# Substitutions in a nanobody designed against an archaeal DUF424 protein

The target was a DUF424 domain-containing protein from Archaea.

Target sequence: MIYVKIHDTDEGTIIAMCDESLIGKVLEEGDLVIDLKDYSDFYVGDLVDPESIELPEHQKFNSANIVGKEAVETAIRQNLIKAENINKVMDVPYAHAYWMNPE

Starting nanobody, numbered sequentially along the chain: QVQLQESGGGLVQPGGSLRLSCAASGFHFAEPIMSWVRQAPGEGREWVSDISQGGAIMYYADSVKGRFTIARDNVKNTLYLLMDSLKSDDTAVYYCARIDYDHETPRNYYYWGQGTQVTVSS

Folding the sequences together gives this model.
């Protein structure tokens, strides 16, 4: 199961996605910290089945912020992000994608 | 209109601590990546730390890792830099910045604060 939350803002629309199992955890490796304990509200929205969800195409969003194996795999499968945009912390994949002018 | 106002700088001894604040207005604060950047006299600007939309993902330059902590409070529209174990090499003007990040293009800072001076000397 994954969390999906869409933020409509003056600067654009953000899709935030996170594995349910990562909520409440802090991941730290090298130069990077991911804090899903103090900042989980950004991701905690609709809890969905990654195999049944249909995501809008990336042209609807100005950015995507995605943490976790299930969330990242879902986003790749739905053509929201590319595999080359994936980074890792403690073997947990995450991605940021930004599109300057969504259509 | 976007405004960023840094504060909390000052003179400290080596090993000391400071908390910098950046008050933001004129935009939805939770939306952009926020950044701290510093500039020592006679040098170019040096990136210090980024914090993602919503605050969950934080990056640090090697020179400050383990000593500095970035944080954001999206209720108060405020960005923070908690600086511990300060060294003379940390002496600089510290700027709060709102950035437009694209992994395929160079990072562009669209909006900058006025800066706050941090001086570390005995």
């Amino acid at each position: 199961m994954i969390y999906v939350k869409i933020h409509d803002t003056d600067e654009g629309t953000i899709i935030a996605m996170c594995d349910e199992s990562l909520i409440g955890k802090v991941l730290e490796e090298g130069d990077l910290v991911i804090d899903l304990k103090d900042y989980s509200d950004f991701y905690v929205g609709d809890l969905v089945d990654p195999e049944s969800i249909e995501l809008p195409e990336h042209q609807k969003f100005n950015s995507a912020n995605i943490v976790g194996k299930e969330a990242v795999e879902t986003a790749i499968r739905q053509n929201l992000i590319k595999a080359e945009n994936i980074n890792k912390v403690m073997d947990v994949p995450y991605a940021h994608a930004y599109w300057m002018n969504p259509e | 209109q976007v405004q960023l106002q840094e504060s909390g700088g000052g003179l400290v001894q080596p090993g000391g601590s400071l908390r910098l604040s950046c008050a933001a207005s004129g935009f939805h604060f939770a939306e952009p990546i926020m950044s701290w950047v510093r500039q020592a006299p006679g040098e170019g600007r040096e990136w210090v730390s980024d914090i993602s939309q919503g605050g969950a993902i934080m990056y640090y330059a090697d020179s400050v890792k383990g000593r500095f902590t970035i944080a954001r409070d999206n209720v108060k529209n405020t960005l923070y830099l908690l600086m511990d174990s300060l060294k003379s090499d940390d002496t600089a003007v510290y700027y709060c910045a709102r950035i437009d990040y694209d992994h395929e293009t160079p990072r562009n800072y669209y909006y900058w604060g006025q800066g706050t001076q941090v001086t570390v000397s005995s």

All structures and binding effects described here were computed, and none was measured.

## Round 1: Ala56→Ile

With Ala56→Ile in the binder's CDR2, predicted affinity fell sharply. Alanine had rested against target Tyr43 while its backbone hydrogen-bonded to that of target Asp35. The variant had no reliable bound structure, but a branched side chain may be too bulky where the two backbones meet.

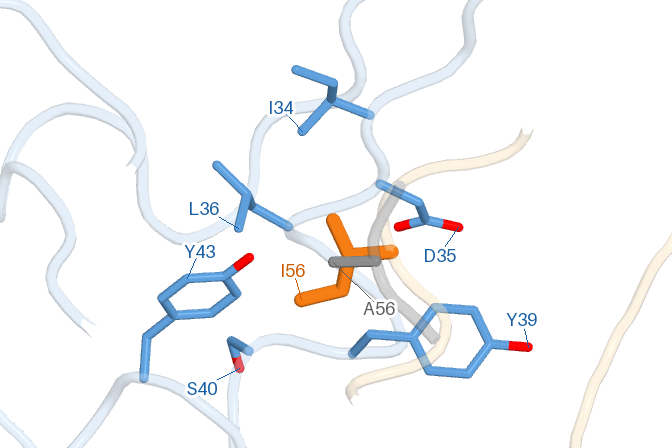
Ala56→Ile laid onto the earlier pose, with the old side chain gray, the new one orange and target residues, including Asp35 and Tyr43, blue. Throughout, dashed lines are the polar contacts of just the one model drawn; the discussion ignores those that don't recur across predictions.

## Round 2: His28→Tyr/Ala56→Asn

His28→Tyr/Ala56→Asn came out far behind the starting design in the prediction. His28 in CDR1 had only grazed target Thr9, whereas Ala56 sat against target Asp35 and Tyr43. The variant could not be placed with confidence. Crowding at position 56 is plausible, although the two effects cannot be separated.

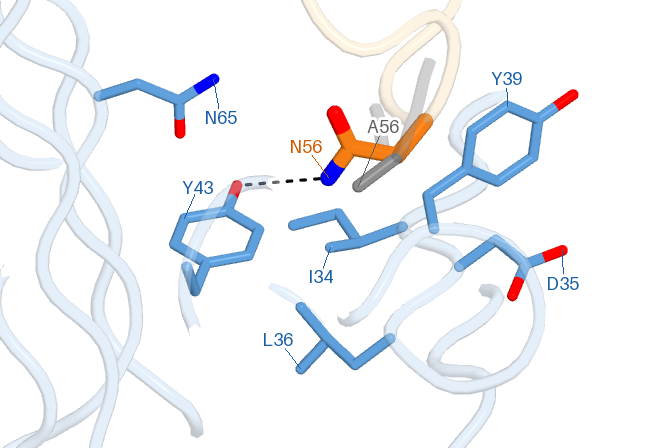
Ala56→Asn near target Asp35, Tyr39 and Tyr43.

## Round 3: Glu31→Asp

Glu31→Asp in CDR1 gave a predicted loss. Glutamate had hydrogen-bonded to target Thr9 and the backbone of Gly12, while lying against the similarly charged target Glu11. The new pose was uncertain, but the shorter aspartate might keep the repulsion while falling short of those hydrogen bonds.

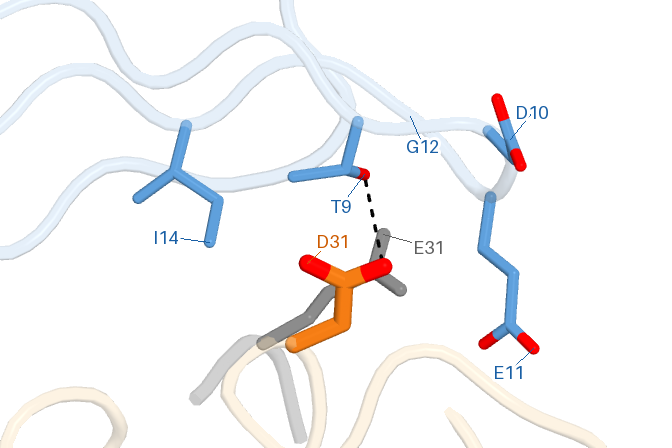
Glu31→Asp beside target Thr9, Glu11 and Gly12.

## Round 4: Gly55→Leu/Tyr101→Leu

Predicted affinity fell steeply with Gly55→Leu/Tyr101→Leu. Gly55 in CDR2 had brushed target Tyr39, and Tyr101 in CDR3 had leaned on target Tyr98. No dependable complex emerged. Losing glycine's backbone freedom, losing the aromatic contact, or both could be responsible.

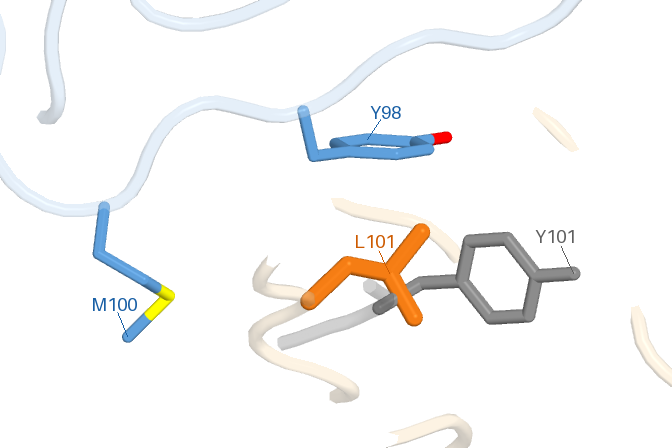
Tyr101→Leu laid onto the earlier pose, with target Tyr98 and Met100.

## Round 5: Gln53→Phe

Gln53→Phe in CDR2 came out behind in the prediction. Glutamine had touched target Phe42 and hydrogen-bonded to target Ser63. A phenyl ring cannot supply that bond, which may explain the result, though the variant's placement remained unclear.

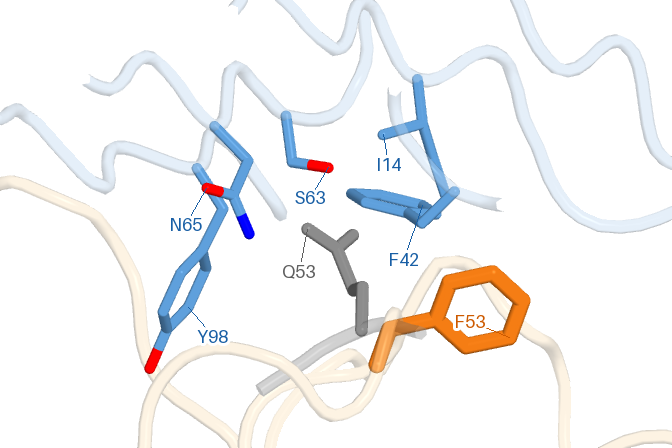
Gln53→Phe among target Phe42, Ser63 and Asn65.

## Round 6: Ala56→Arg

Ala56→Arg brought a large predicted loss. Arginine could in principle pair with target Asp35, but alanine's bond to that residue ran through the backbones, and the variant found no convincing pose. The space beside target Tyr43 probably could not hold so long a side chain.

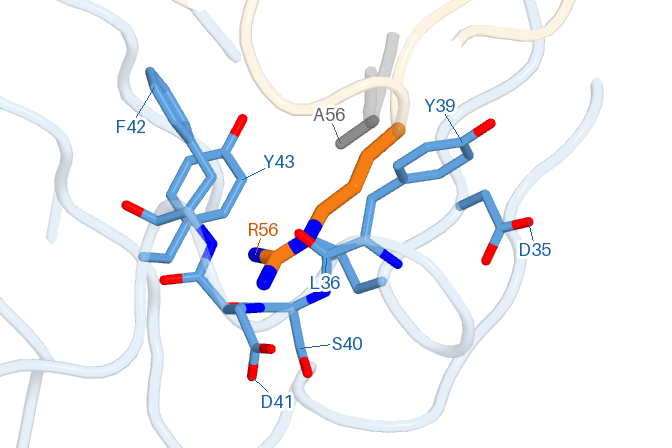
Ala56→Arg laid onto the earlier pose, near target Asp35, Tyr39 and Tyr43.

## Round 7: Ala56→Leu

With Ala56→Leu, the binder came out far behind in the prediction. Leucine is nonpolar like alanine, yet no trustworthy structure showed it taking over the contacts with target Asp35 and Tyr43. Alongside the isoleucine, asparagine and arginine variants, this suggested a limit on size regardless of polarity.

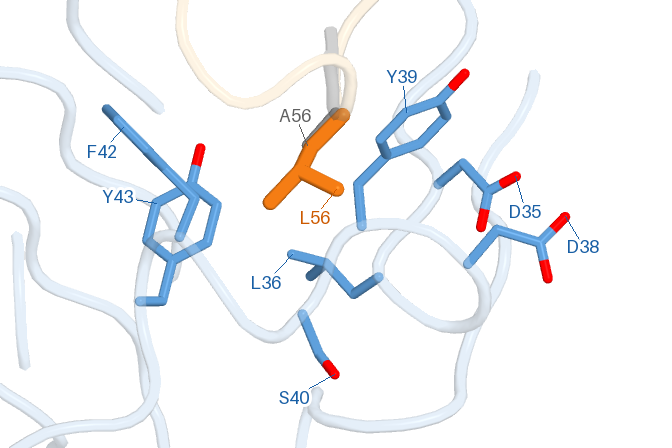
Ala56→Leu laid onto the earlier pose, beside target Asp35, Tyr39 and Tyr43.

## Round 8: Ile57→Asp/Arg98→Lys

A large predicted loss followed Ile57→Asp/Arg98→Lys. Ile57 in CDR2 had nestled against target Ile34 and His96, while Arg98 in CDR3 scarcely reached target Glu11. Burying a charge in place of isoleucine would probably be costly, but the new pose was unresolved and neither substitution was tried alone.

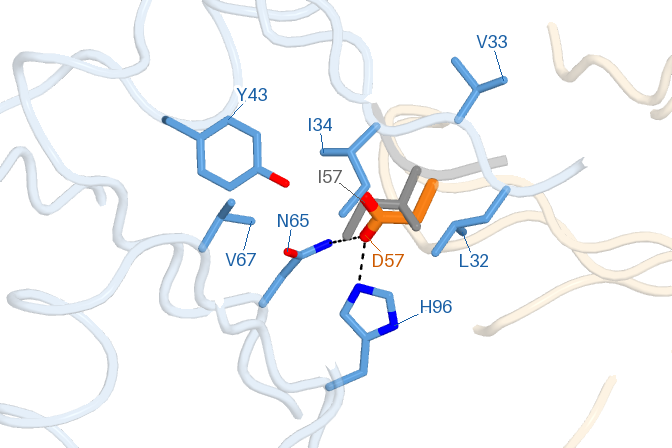
Ile57→Asp with target Ile34, Val67 and His96.

## Round 9: Glu31→Asp/Gln53→Phe

Predicted affinity fell with Glu31→Asp/Gln53→Phe, as it had with each separately. The original residues had supplied hydrogen bonds to target Thr9, Gly12 and Ser63. The pair yielded no reliable pose and no sign that one substitution compensated for the other. The starting sequence remained the working design.

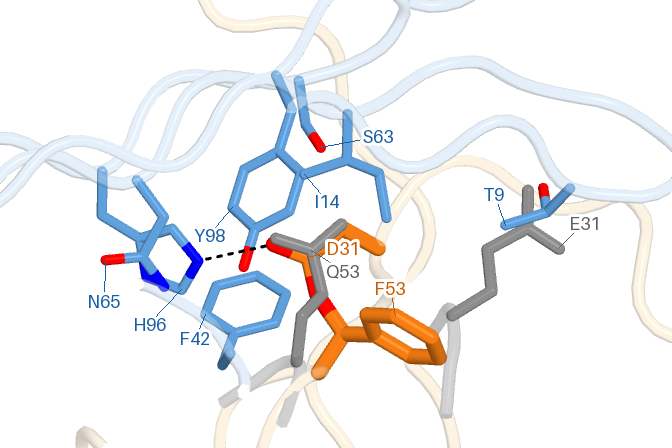
Glu31→Asp/Gln53→Phe near target Thr9, Phe42 and Ser63.

## Round 10: Gln53→His

Gln53→His came out far behind in the prediction. Histidine can form hydrogen bonds, but its rigid ring may not reproduce glutamine's reach toward target Ser63 or its fit against target Phe42. The bound geometry was uncertain, but polarity alone appeared insufficient here.

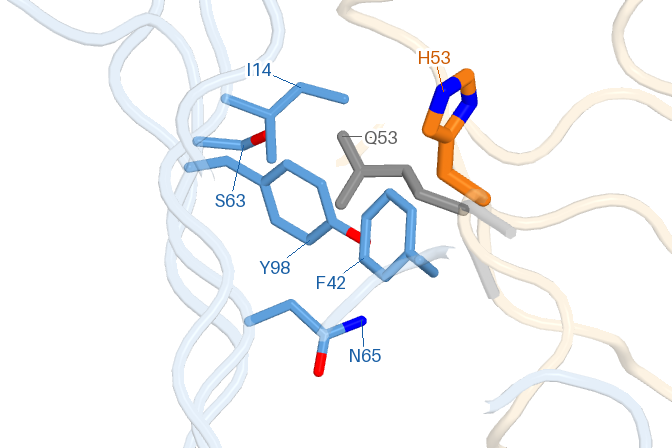
Gln53→His among target Phe42, Ser63 and Tyr98.

## Round 11: Ile51→Asn

With Ile51→Asn in CDR2, predicted affinity rose. Isoleucine had only skimmed target Tyr39, and asparagine made no lasting target contact. Nearby, however, binder Ala56 and Met58 both gained contact with target Tyr39, and Met58 also met target Asp35. The effect may therefore have been indirect, through the shape of the loop. Asn51 entered the working design.

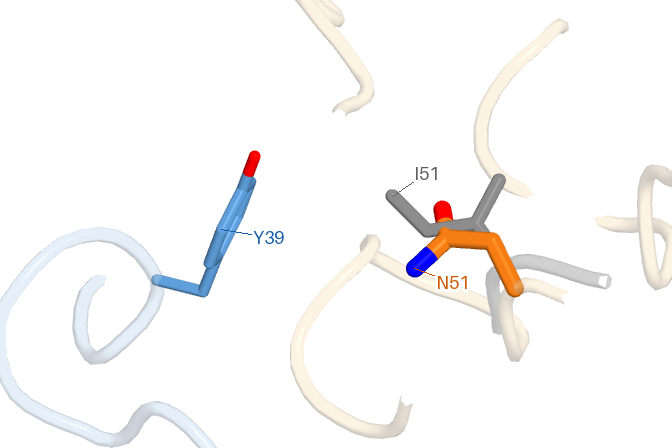
Ile51→Asn with target Tyr39.

## Round 12: Gln53→Phe

Tried on the working design carrying Asn51, Gln53→Phe gave a predicted loss. Glutamine had contacted target Phe42 and hydrogen-bonded to target Ser63, Tyr98 and, through a backbone bond, Asn65. Phenylalanine instead lay against target Tyr43, Asn65, Val67 and His96 without those bonds.

Binder His103 gained a hydrogen bond to target Asn85, but binder Ala56 and Met58 lost their respective contacts with target Tyr43 and Asp35. The new interactions apparently did not repay what was given up.

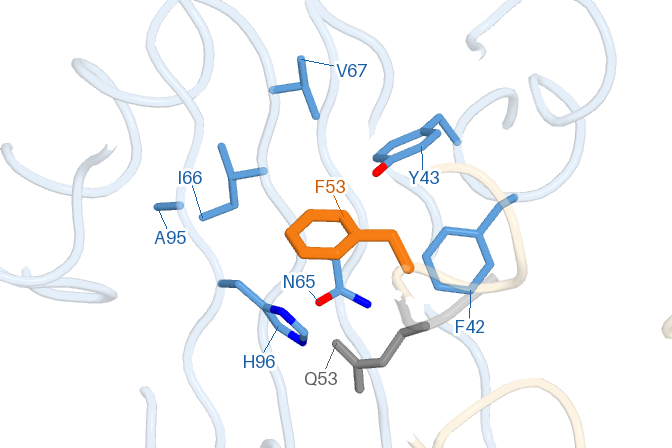
Gln53→Phe with target Tyr43, Asn65, Val67 and His96.

## Round 13: Glu31→Asn

Glu31→Asn came out ahead in the prediction and was carried forward. Glutamate had pressed against target Glu11 and Ile14, whereas asparagine kept only the Ile14 contact. Binder Gln53 also lost its packing against target Tyr98.

Relief of charge repulsion probably outweighed these lost contacts. Aspartate, about the same size as asparagine but still negative, had lowered predicted affinity in round 3.

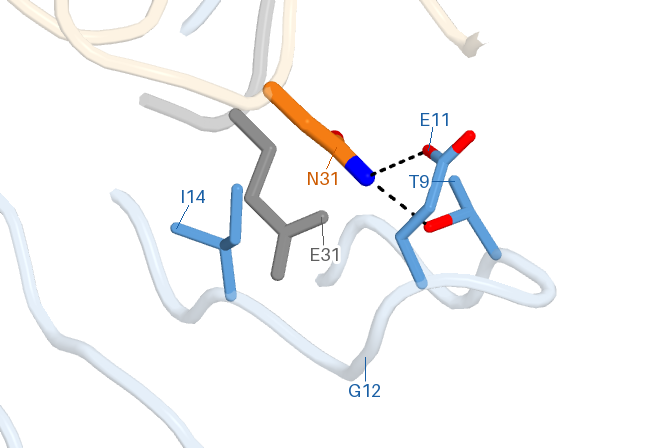
Glu31→Asn beside target Thr9, Glu11 and Ile14.

## Round 14: Gly54→Tyr

Predicted affinity fell with Gly54→Tyr in CDR2. Glycine had made only glancing contact with target Tyr39 and Phe42, while tyrosine reached target His7, Ile14 and Phe42. Meanwhile, binder Asn31 lost target Ile14, binder Gln53 lost target Phe42, and binder His28 lost a backbone hydrogen bond with target Glu11. The ring seems to have won its contacts by displacing its neighbors.

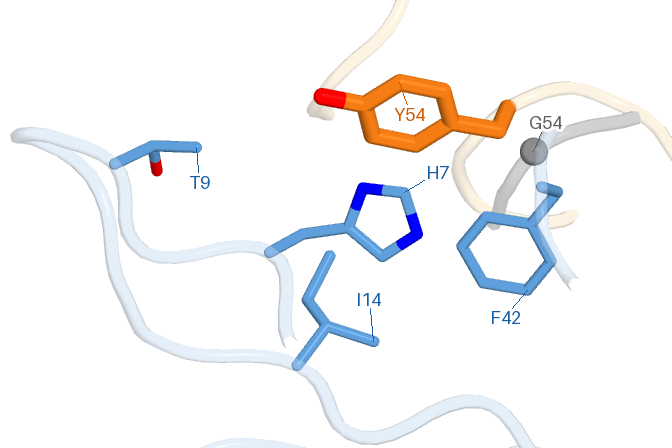
Gly54→Tyr near target His7, Ile14 and Phe42.

## Round 15: His28→Thr/Ala30→Ile

The CDR1 pair His28→Thr/Ala30→Ile produced a predicted gain. Threonine kept histidine's contact with target Thr9 and its backbone hydrogen bond with target Glu11, and traded packing against Glu11 for another hydrogen bond. Isoleucine settled against target His7 and Phe42, where alanine had hardly reached Phe42. Binder Asn31 also gained contact with target Glu11.

Either the added bond or the fuller nonpolar contact could have helped. Both substitutions joined the working design.

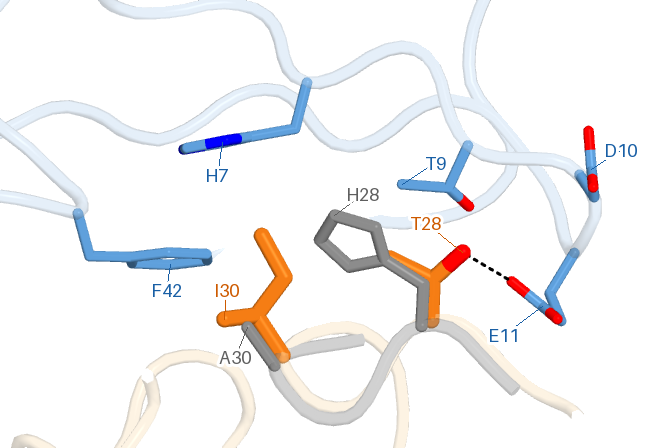
His28→Thr/Ala30→Ile with target His7, Thr9, Glu11 and Phe42.

## Round 16: Asn31→Tyr/Gly54→Met

Asn31→Tyr/Gly54→Met came out far behind in the prediction. Tyrosine spread across target Glu11, Gly12, Ile14 and Asn62 but lacked the hydrogen bond that asparagine had made to target Thr9. Methionine lay against target Phe42, which glycine had only brushed.

Binder Ile30 lost target His7 and Phe42, and binder Thr28 lost a hydrogen bond to target Glu11, although binder Arg98 gained a salt bridge there. Bulk at either position may have unseated CDR1.

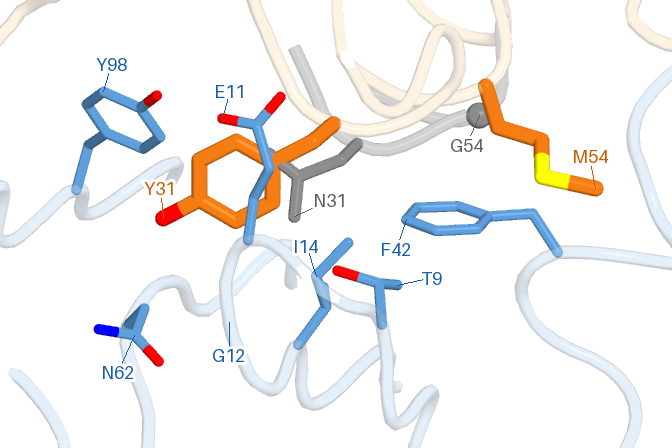
Asn31→Tyr/Gly54→Met among target Glu11, Ile14, Phe42 and Asn62.

## Round 17: Tyr59→Arg

Predicted affinity rose with Tyr59→Arg in CDR2, and the working design took it on. Arginine preserved tyrosine's contact with target Leu32 but not its hydrogen bond to target His96. Binder Asn31 and Ile33 gained backbone hydrogen bonds with target Tyr98, Ile33 met target His96, and Asn31 left target Glu11. Arginine's own contacts do not explain the gain, which may reflect a shift in how CDR1 sat.

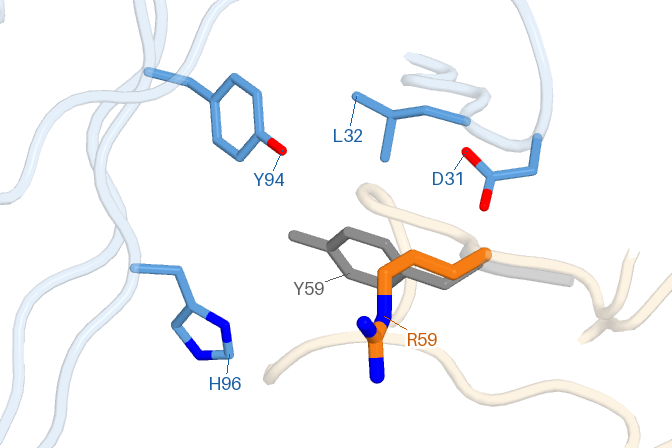
Tyr59→Arg near target Asp31, Leu32, Tyr94 and His96.

## Round 18: Gln53→Leu

Gln53→Leu led to a large predicted loss. Glutamine had been surrounded by target Ile14, Phe42, His96 and Tyr98, with hydrogen bonds to target Ser63 and His96 and a backbone bond with target Asn65. Leucine merely touched Asn65 and His96. Despite some new contacts elsewhere, binder Ser52 and Ile33 lost target His96, and Ile33 lost its bond with target Tyr98. Together with the phenylalanine and histidine results, this suggests that the site suits a flexible side chain ending in an amide.

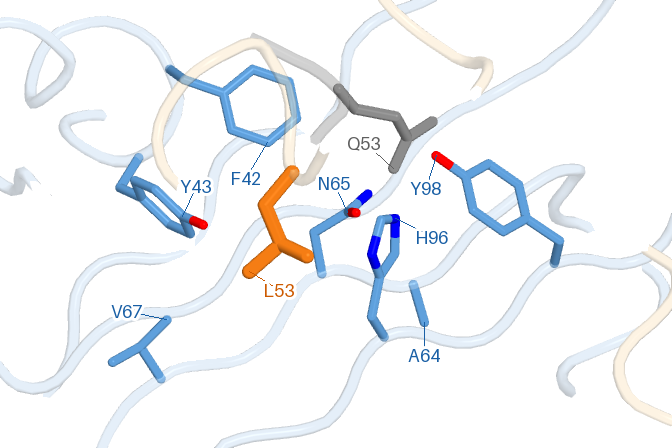
Gln53→Leu among target Phe42, Asn65, His96 and Tyr98.

## The resulting design

The best design overall carried His28→Thr/Ala30→Ile/Glu31→Asn/Ile51→Asn/Tyr59→Arg. It came out far ahead of the start in the prediction, with a confidently modelled interface.

Final sequence: QVQLQESGGGLVQPGGSLRLSCAASGFTFINPIMSWVRQAPGEGREWVSDNSQGGAIMRYADSVKGRFTIARDNVKNTLYLLMDSLKSDDTAVYYCARIDYDHETPRNYYYWGQGTQVTVSS

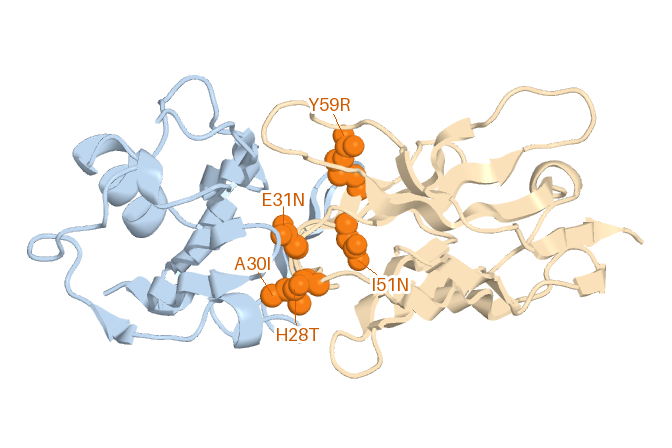
The whole final complex, with the target pale blue, the binder pale orange and the side chains that differ from the start as orange spheres.

## What this target wants from a binder

The predictions favor a binder that runs alongside the target's backbone, with binder Ala56, Met58 and Tyr60 making backbone hydrogen bonds to target Asp35, Val33 and Asp31, respectively. Within this stretch, they favor a small residue at 56 and arginine over tyrosine at 59. Nonpolar Ile57, against target Ile34 and Tyr94, is probably worth keeping. Asparagine is preferred to isoleucine at binder position 51, apparently for indirect reasons.

At binder position 53, glutamine beat every replacement tried, combining contact with the target's aromatic rings and hydrogen bonds to its Ser63 and His96. In CDR1, the predictions favor a compact, neutral, polar residue at 31, along with Thr28 and Ile30, which were only tested together. Binder Ile33 and Tyr101 both rest against target Tyr98.

The predictions argue against enlarging binder position 56, putting a ring or a purely nonpolar side chain at 53, or leaving a negative charge at 31 beside target Glu11. They also disfavor bulk at 54, where new contacts came with the loss of those the neighboring residues already made.